The target is a gamma-glutamylcyclotransferase from Verrucomicrobiota.

Target sequence: MDYPYFAYGSNMSLDQMSLRCPGAKLLNSARLEGWKYYINSDGYAGIQESEGQHVMGGLWILKDEHWKSLDSYEAVDLGFYTKAKIMVHDNLSRINKECIVYLSTNRNYGIPSKDYQDGVIQGARDMGLSENYICYLESWRTGQPSSHSLK

Starting minibinder sequence: MTPKQAADLGYFFMPSPQFKFLFRELRLYAERGEPDSAESRRLQGKLAEALRINAPAIRRILSQ

The predicted pose of the binder on its target:
């Protein structure tokens, strides 16, 4: 059945999601309070709890076939990502929604490839995220930014 | 294959930790002269399964 999905990395990109999950329905941008975005040492996006920080992303409505494709794509059975339910703030309706999110099991910081992070940045622009947040995403290209750079 | 098809395949495979891991590991087994080891054959099975799950998307890209 249909269920909300919070995307904070490359799955914010409309072009990439149209290939991965044809027919997935985009709702809005969303905010996850008390977490921070990072790039793991494999070069992929993750999020982790961090008081006073937040993650911006996009909300999608996914069907069963989409979940099957994404679970494979994110290597859930290999343990690269795990699924969790979290509460995010829907920026349009201004209510909290329970969503599934993919959490990286790799908590070590790294640097993304240019092409990977280009896709994340395009996704952030597709979601209409602020220039301040996009600058934060850009700062990961050279390694872990200062914890005070996100506002 | 057209430039757009190639770009769309890149957008499909490049951000996937599963495909990146499987391609890298299988290449390393082959380079070490161990393409038929038990672990290499297990990973080949996982790659085949991942390609099968995603075959409709891949075929759609290749048929555009």
């Amino acid at each position: 059945m249909d269920y909300p999905y919070f995307a904070y990395g490359s799955n914010m990109s409309l072009d990439q999601m149209s290939l991965r999950c044809p027919g997935a329905k985009l709702l809005n941008s969303a905010r996850l309070e008390g977490w921070k975005y990072y790039i793991n040492s494999d070069g992929y996006a993750g999020i982790q709890e961090s008081e006073g920080q937040h993650v911006m992303g996009g909300l999608w409505i996914l069907k069963d076939e989409h979940w099957k494709s994404l679970d494979s794509y994110e290597a859930v059975d290999l343990g690269f990502y795990t699924k969790a339910k979290i509460m995010v703030h829907d920026n349009l309706s201004r209510i909290n929604k329970e969503c599934i999110v993919y959490l990286s099991t790799n908590r070590n910081y790294g640097i993304p490839s240019k092409d990977y992070q280009d896709g994340v940045i395009q996704g952030a622009r597709d979601m209409g995220l602020s220039e301040n947040y996009i600058c934060y995403l850009e700062s990961w290209r050279t390694g872990q930014p200062s914890s005070h750079s996100l506002k | 294959m057209t430039p757009k098809q190639a770009a769309d395949l890149g957008y499909f495979f490049m951000p996937s930790p599963q495909f990146k891991f499987l391609f890298r590991e299988l290449r390393l087994y082959a380079e070490r002269g161990e393409p038929d080891s038990a672990e290499s054959r297990r990973l080949q099975g996982k790659l085949a399964e991942a390609l099968r799950i995603n075959a409709p998307a891949i075929r759609r890209i290749l048929s555009q």

All structures and binding effects described here are computed, not measured, and may be mistaken.

## Trial 1: Pro17→Leu

Binder Pro17, at the start of helix 2, sits against the target's Tyr44, Glu74, Phe80 and Tyr81. Leucine here is expected to hurt, and the starting sequence remains the working design. No reliable bound structure emerges, but the larger side chain may crowd this aromatic pocket.

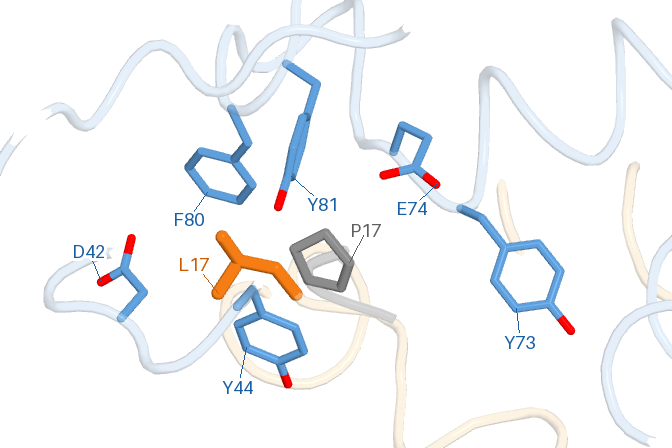
Pro17→Leu, with the old side chain in gray, the new one in orange, and target residues including Tyr44, Glu74, Phe80 and Tyr81 in blue. Here and below, any dashes link polar atoms that lie close in one sampled model; some don't hold up in repeat predictions, and the text doesn't count them.

## Trial 2: Met14→Gln + Phe21→Val

Binder Met14 in helix 1 touches target Asp115 and Tyr116, while Phe21 in helix 2 lies against target Leu78 and Phe80. The pair's predicted effect is negative, and it is dropped. The binder's placement becomes uncertain. Both substitutions reduce nonpolar surface, so either could be responsible.

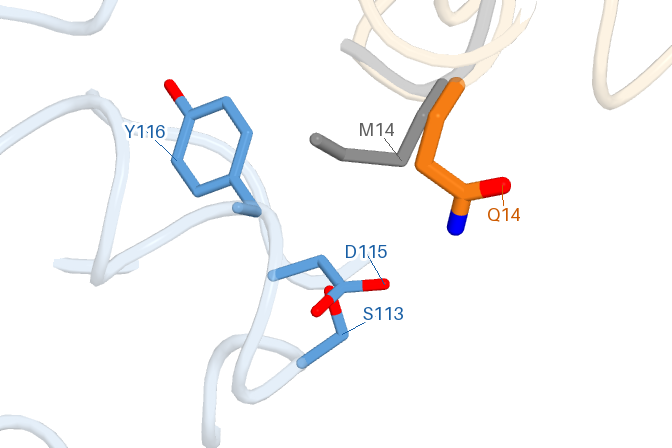
Met14→Gln beside target Ser113, Asp115 and Tyr116.

## Trial 3: Asp8→Lys + Pro17→Lys

Binder Asp8 in helix 1 rests on target Leu19, and Pro17 occupies the aromatic pocket. The two lysines bring a predicted loss and are not kept. Without a dependable model of the complex, the added positive charge and the extra length at position 17 both remain possible causes.

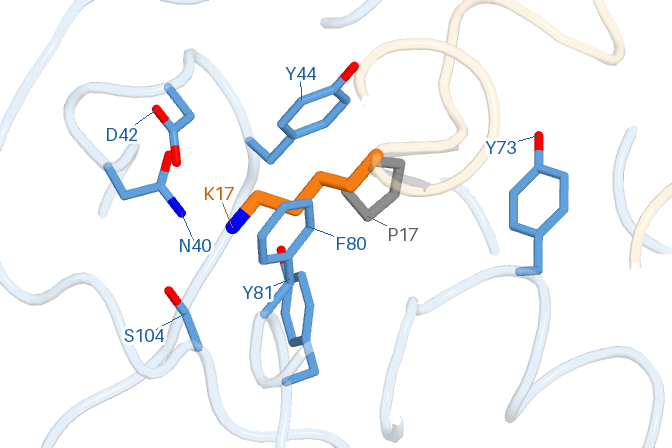
Pro17→Lys with target residues including Asp42, Tyr44, Phe80 and Tyr81.

## Trial 4: Ala57→Ile

In helix 3, binder Ala57 just grazes target Leu19. Isoleucine is predicted to be harmless but no improvement, so alanine stays. The larger side chain reaches target Arg20 and Pro22, contacts that apparently add little.

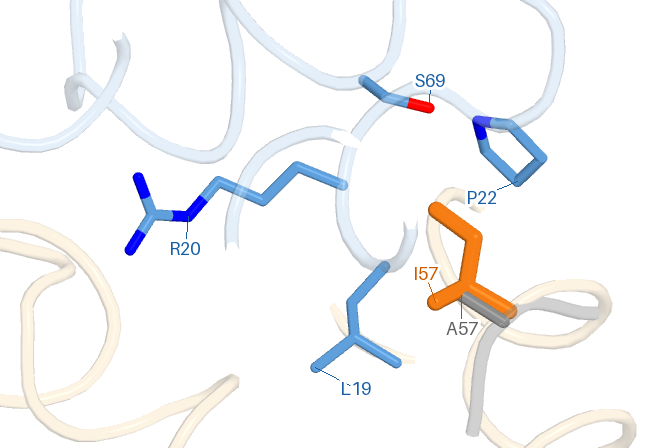
Ala57→Ile near target Leu19, Arg20 and Pro22.

## Trial 5: Gln18→Asn + Arg60→Lys

Binder Gln18 in helix 2 hydrogen-bonds to the backbone and side chain of target Ser72 and touches target Ala75. Arg60 in binder helix 3 leans on target Pro22. Together the substitutions give a large predicted gain and enter the working design.

Asn18 keeps the backbone bond and the packing but loses the side-chain bond, and Lys60 only brushes Pro22. Binder Pro17 and Ile53 also lose touch with target Phe80 and Lys68, respectively. These contacts do not explain the gain, and neither substitution can be credited alone.

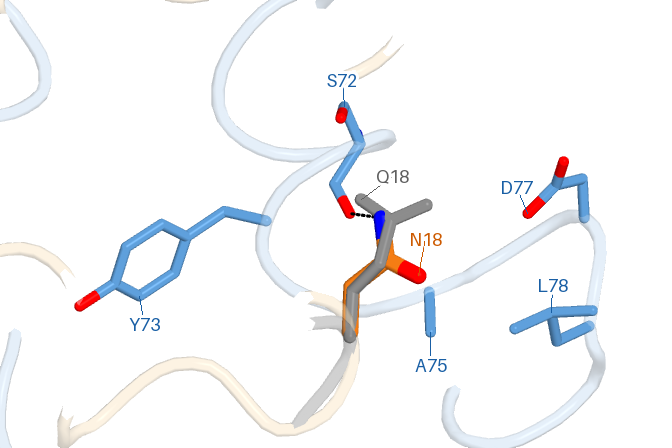
Gln18→Asn beside target Ser72, Tyr73 and Ala75.

## Trial 6: Asn18→Tyr

Binder Asn18 lies against target Ser72 and Ala75, bonding to the Ser72 backbone. Tyrosine is predicted to be very harmful, and asparagine is retained. The variant has no well-defined position on the target, perhaps because a bulky ring cannot reproduce the small amide's close hydrogen bond.

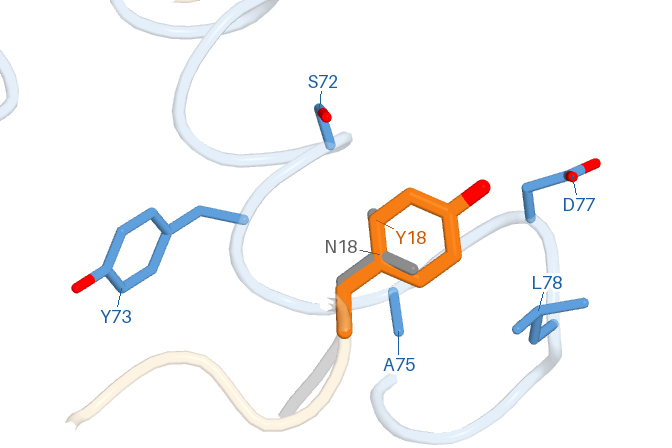
Asn18→Tyr with target Ser72, Ala75 and Leu78.

## Trial 7: Ser16→His + Asn18→Tyr

Binder Ser16, in the loop between helices 1 and 2, touches target Tyr73 and hydrogen-bonds to its backbone, as Asn18 does with target Ser72. Replacing both is expected to hurt badly, so the working design stands. The complex is again unresolved. Since tyrosine alone gives a large predicted loss, histidine's share is unknown.

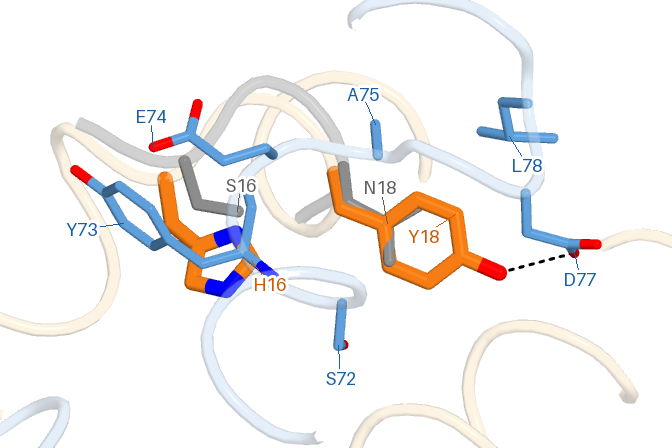
Ser16→His + Asn18→Tyr along target Ser72, Tyr73, Glu74 and Ala75.

## Trial 8: Pro17→Val

Binder Pro17 now contacts target Tyr44, Glu74 and Tyr81. The predicted effect of valine is neutral, and proline stays. Valine keeps those partners and adds target Phe80, while binder Ile53 regains target Lys68. Set beside leucine, this suggests that compact size matters more than the proline ring itself.

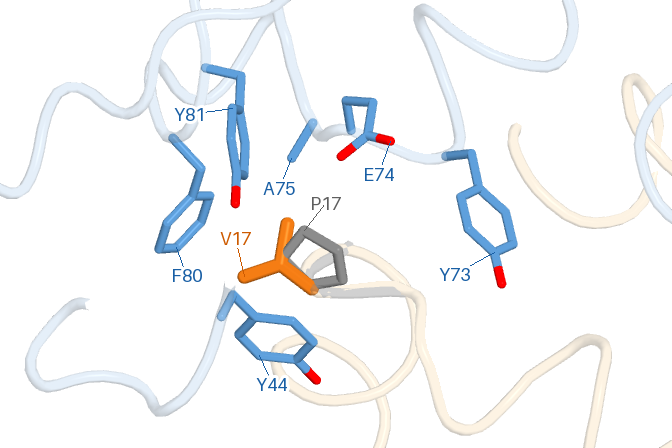
Pro17→Val among target Tyr44, Glu74, Phe80 and Tyr81.

## Trial 9: Lys46→Ile

From helix 3, binder Lys46 forms a salt bridge with target Asp77 and lies along target Leu78. Isoleucine is predicted to be harmful and is set aside. It scarcely reaches Leu78, although binder Ile53 picks up target Lys68. The likely cost is the lost charge pair, together with the packing that lysine's long chain supplies.

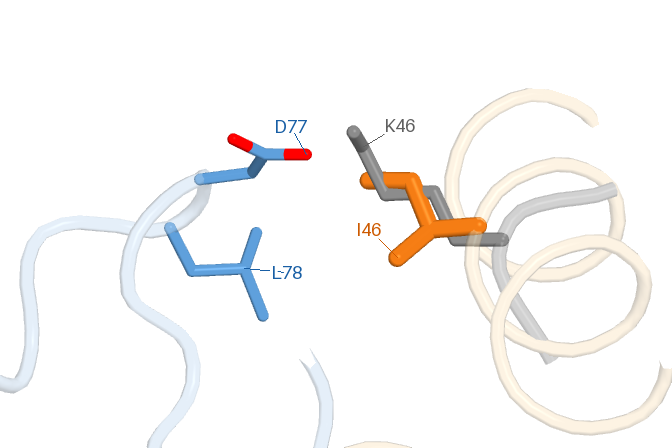
Lys46→Ile opposite target Asp77 and Leu78.

## Trial 10: Ser16→Leu

The hydroxyl of binder Ser16 bonds to the backbone of target Tyr73. A large predicted loss follows from leucine, so serine remains. No trustworthy binding arrangement is found. Leucine's side chain adds bulk and cannot hydrogen-bond, which probably disrupts the loop's close approach.

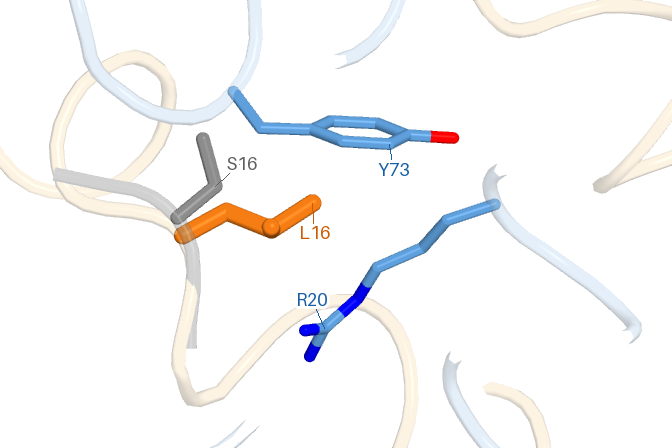
Ser16→Leu near target Arg20 and Tyr73.

## Trial 11: Lys20→Arg

Binder Lys20 in helix 2 rests against target Tyr44. Arginine is expected to help and joins the working design. It keeps that contact and hydrogen-bonds to the backbone of target Asp42, as lysine does in the starting model. Binder Ala57 also settles onto target Leu19. The broad guanidinium group may reach the backbone more readily while staying against the ring.

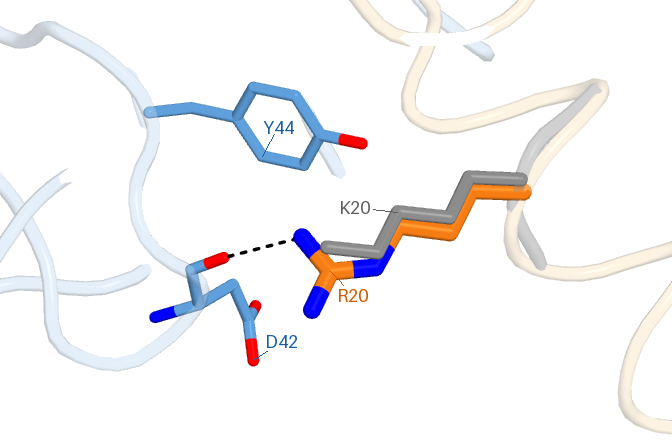
Lys20→Arg beside target Asp42 and Tyr44.

## Trial 12: Phe19→Ile + Ile53→Tyr

Binder Phe19 in helix 2 makes glancing contact with target Tyr73, and Ile53 in helix 3 covers target Lys68, Ser69 and Ser72. The predicted effect is strongly negative, and neither substitution is kept.

Ile19 has no lasting target contact, while Tyr53 keeps the same neighbours. Binder helix 1 gains contacts with target Ser10, Gln16 and Arg20, but its Met14 loses a backbone hydrogen bond to target Tyr44. Altered packing between the binder's helices is a possible cause, though the contacts do not settle it.

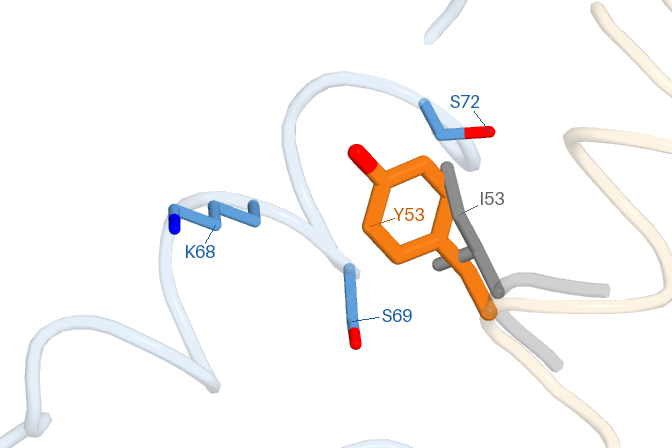
Ile53→Tyr against target Lys68, Ser69 and Ser72.

## Trial 13: Pro17→Phe

In the working design, Pro17 touches target Tyr44, Glu74, Phe80 and Tyr81. Phenylalanine is expected to hurt severely and is discarded. The binder cannot be placed with confidence. An aromatic lining might seem to invite another ring, but this pocket probably lacks the room.

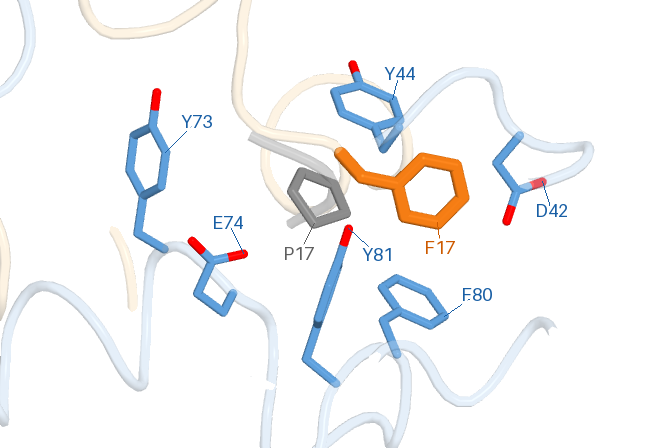
Pro17→Phe among target Tyr44, Glu74, Phe80 and Tyr81.

## Trial 14: Pro15→Ser

Binder Pro15 ends helix 1, touching target Arg20, Tyr73 and Tyr116. Serine is predicted to be very helpful and is carried forward.

Ser15 only skims those residues and target Tyr44. Binder Asn18, however, gains a hydrogen bond to the side chain of target Ser72 and contact with Tyr73. Meanwhile binder Met14 leaves target Asp115 and Tyr116, and binder Ile53 leaves Ser72. Removing proline's constraint may let the neighbouring loop and helix 2 seat better.

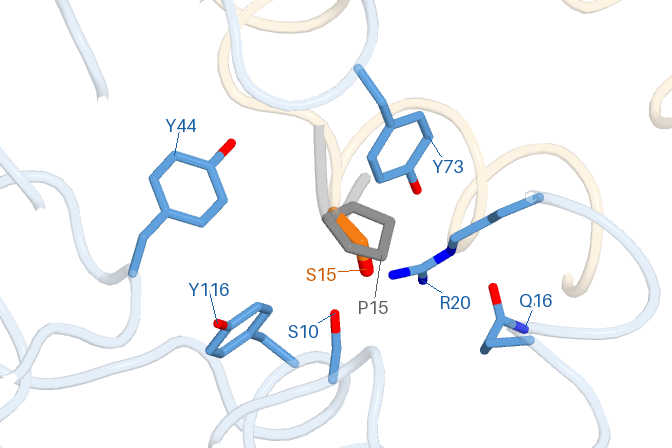
Pro15→Ser with target Arg20, Tyr44, Tyr73 and Tyr116.

## Trial 15: Ala57→Asp

Binder Ala57 now sits on target Leu19. Aspartate produces a large predicted loss, leaving the working design unchanged. It still touches Leu19, but binder Asn18 loses its newly gained contacts and binder Ile53 returns to target Ser72. Because isoleucine is tolerated in an earlier design, charge against a nonpolar patch is a likelier problem than size.

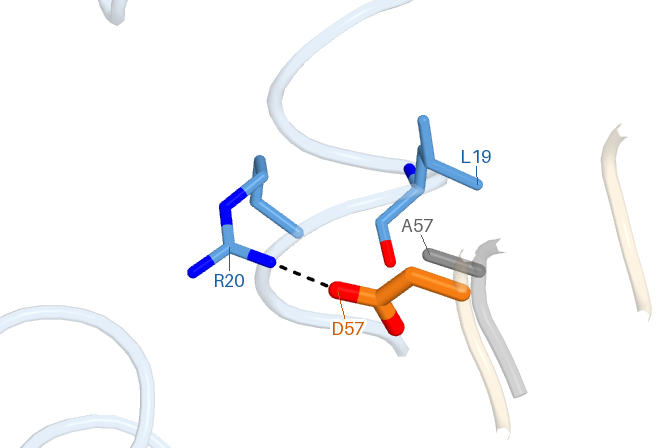
Ala57→Asp beside target Leu19 and Arg20.

## Trial 16: Phe21→Glu

The ring of binder Phe21 meets target Leu78 and Phe80. Glutamate is predicted to be highly harmful and is not adopted. The modelled complex is unreliable, but a carboxylate is plausibly a poor cover for this oily surface. The earlier pair containing Phe21→Val is also consistent with a need for a large nonpolar group.

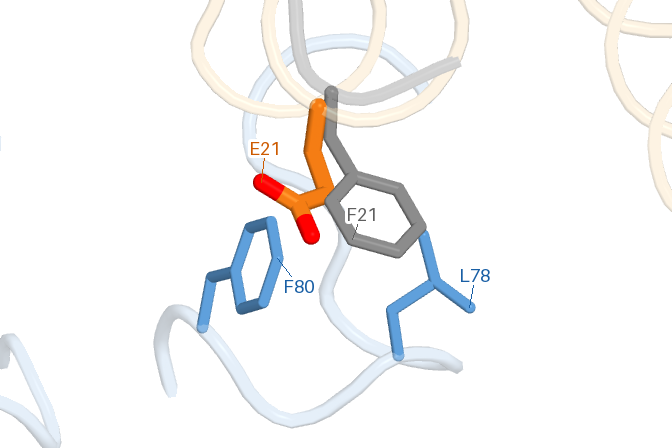
Phe21→Glu, overlaid on the earlier design's pose, with target Leu78 and Phe80.

## Trial 17: Pro17→Lys + Ala57→Pro

Binder Pro17 nestles among target Tyr44, Glu74, Phe80 and Tyr81, and binder Ala57 contacts target Leu19. The combination is expected to hurt and is not kept.

Lys17 gives up Phe80 but forms a salt bridge with target Glu74 and hydrogen bonds with target Tyr81 and the Tyr73 backbone. Pro57 touches target Pro22 instead of Leu19. Binder helix 1 gains other contacts, but its Phe12 loses both packing and a backbone bond to Tyr73. That loss, the cost of burying lysine, or strain from proline in helix 3 could outweigh the new bonds.

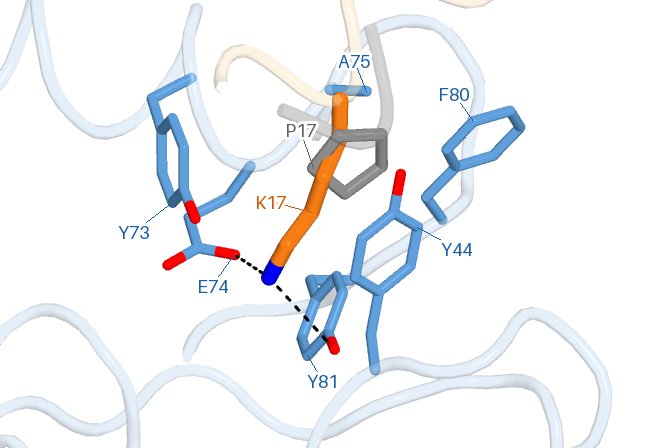
Pro17→Lys among target Tyr44, Tyr73, Glu74 and Tyr81.

## What the predictions favor

The best design carries Pro15→Ser + Gln18→Asn + Lys20→Arg + Arg60→Lys. It shows a large predicted gain over the start and has a confidently modelled interface.

Final sequence: MTPKQAADLGYFFMSSPNFRFLFRELRLYAERGEPDSAESRRLQGKLAEALRINAPAIRKILSQ

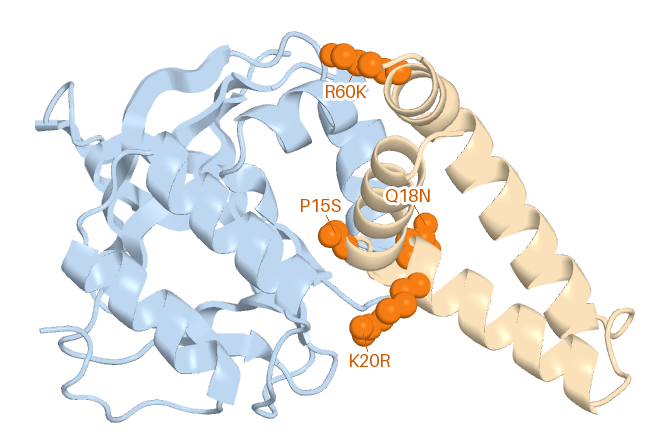
The final complex, with the target in pale blue, the binder in pale orange and side chains that differ from the start as orange spheres.

The predictions favor a compact turn fitted against the target's Tyr44 and its stretch from Ser72 to Ala75. On the binder, this means serine rather than proline at 15, a small hydrogen-bonding serine at 16, and proline or valine at 17. A short amide at 18 is also favored, although its gain is seen only together with Lys60.

Around this turn, the models prefer arginine at binder position 20 for target Asp42 and Tyr44, a large nonpolar ring at 21 for target Leu78 and Phe80, and lysine at 46 for target Asp77. Binder Phe12, Ala57 and Ile61 give target Leu19 nonpolar cover. The changes to avoid are added bulk at binder positions 16 to 18, negative charge at 21 or 57, and removal of the salt bridge at 46.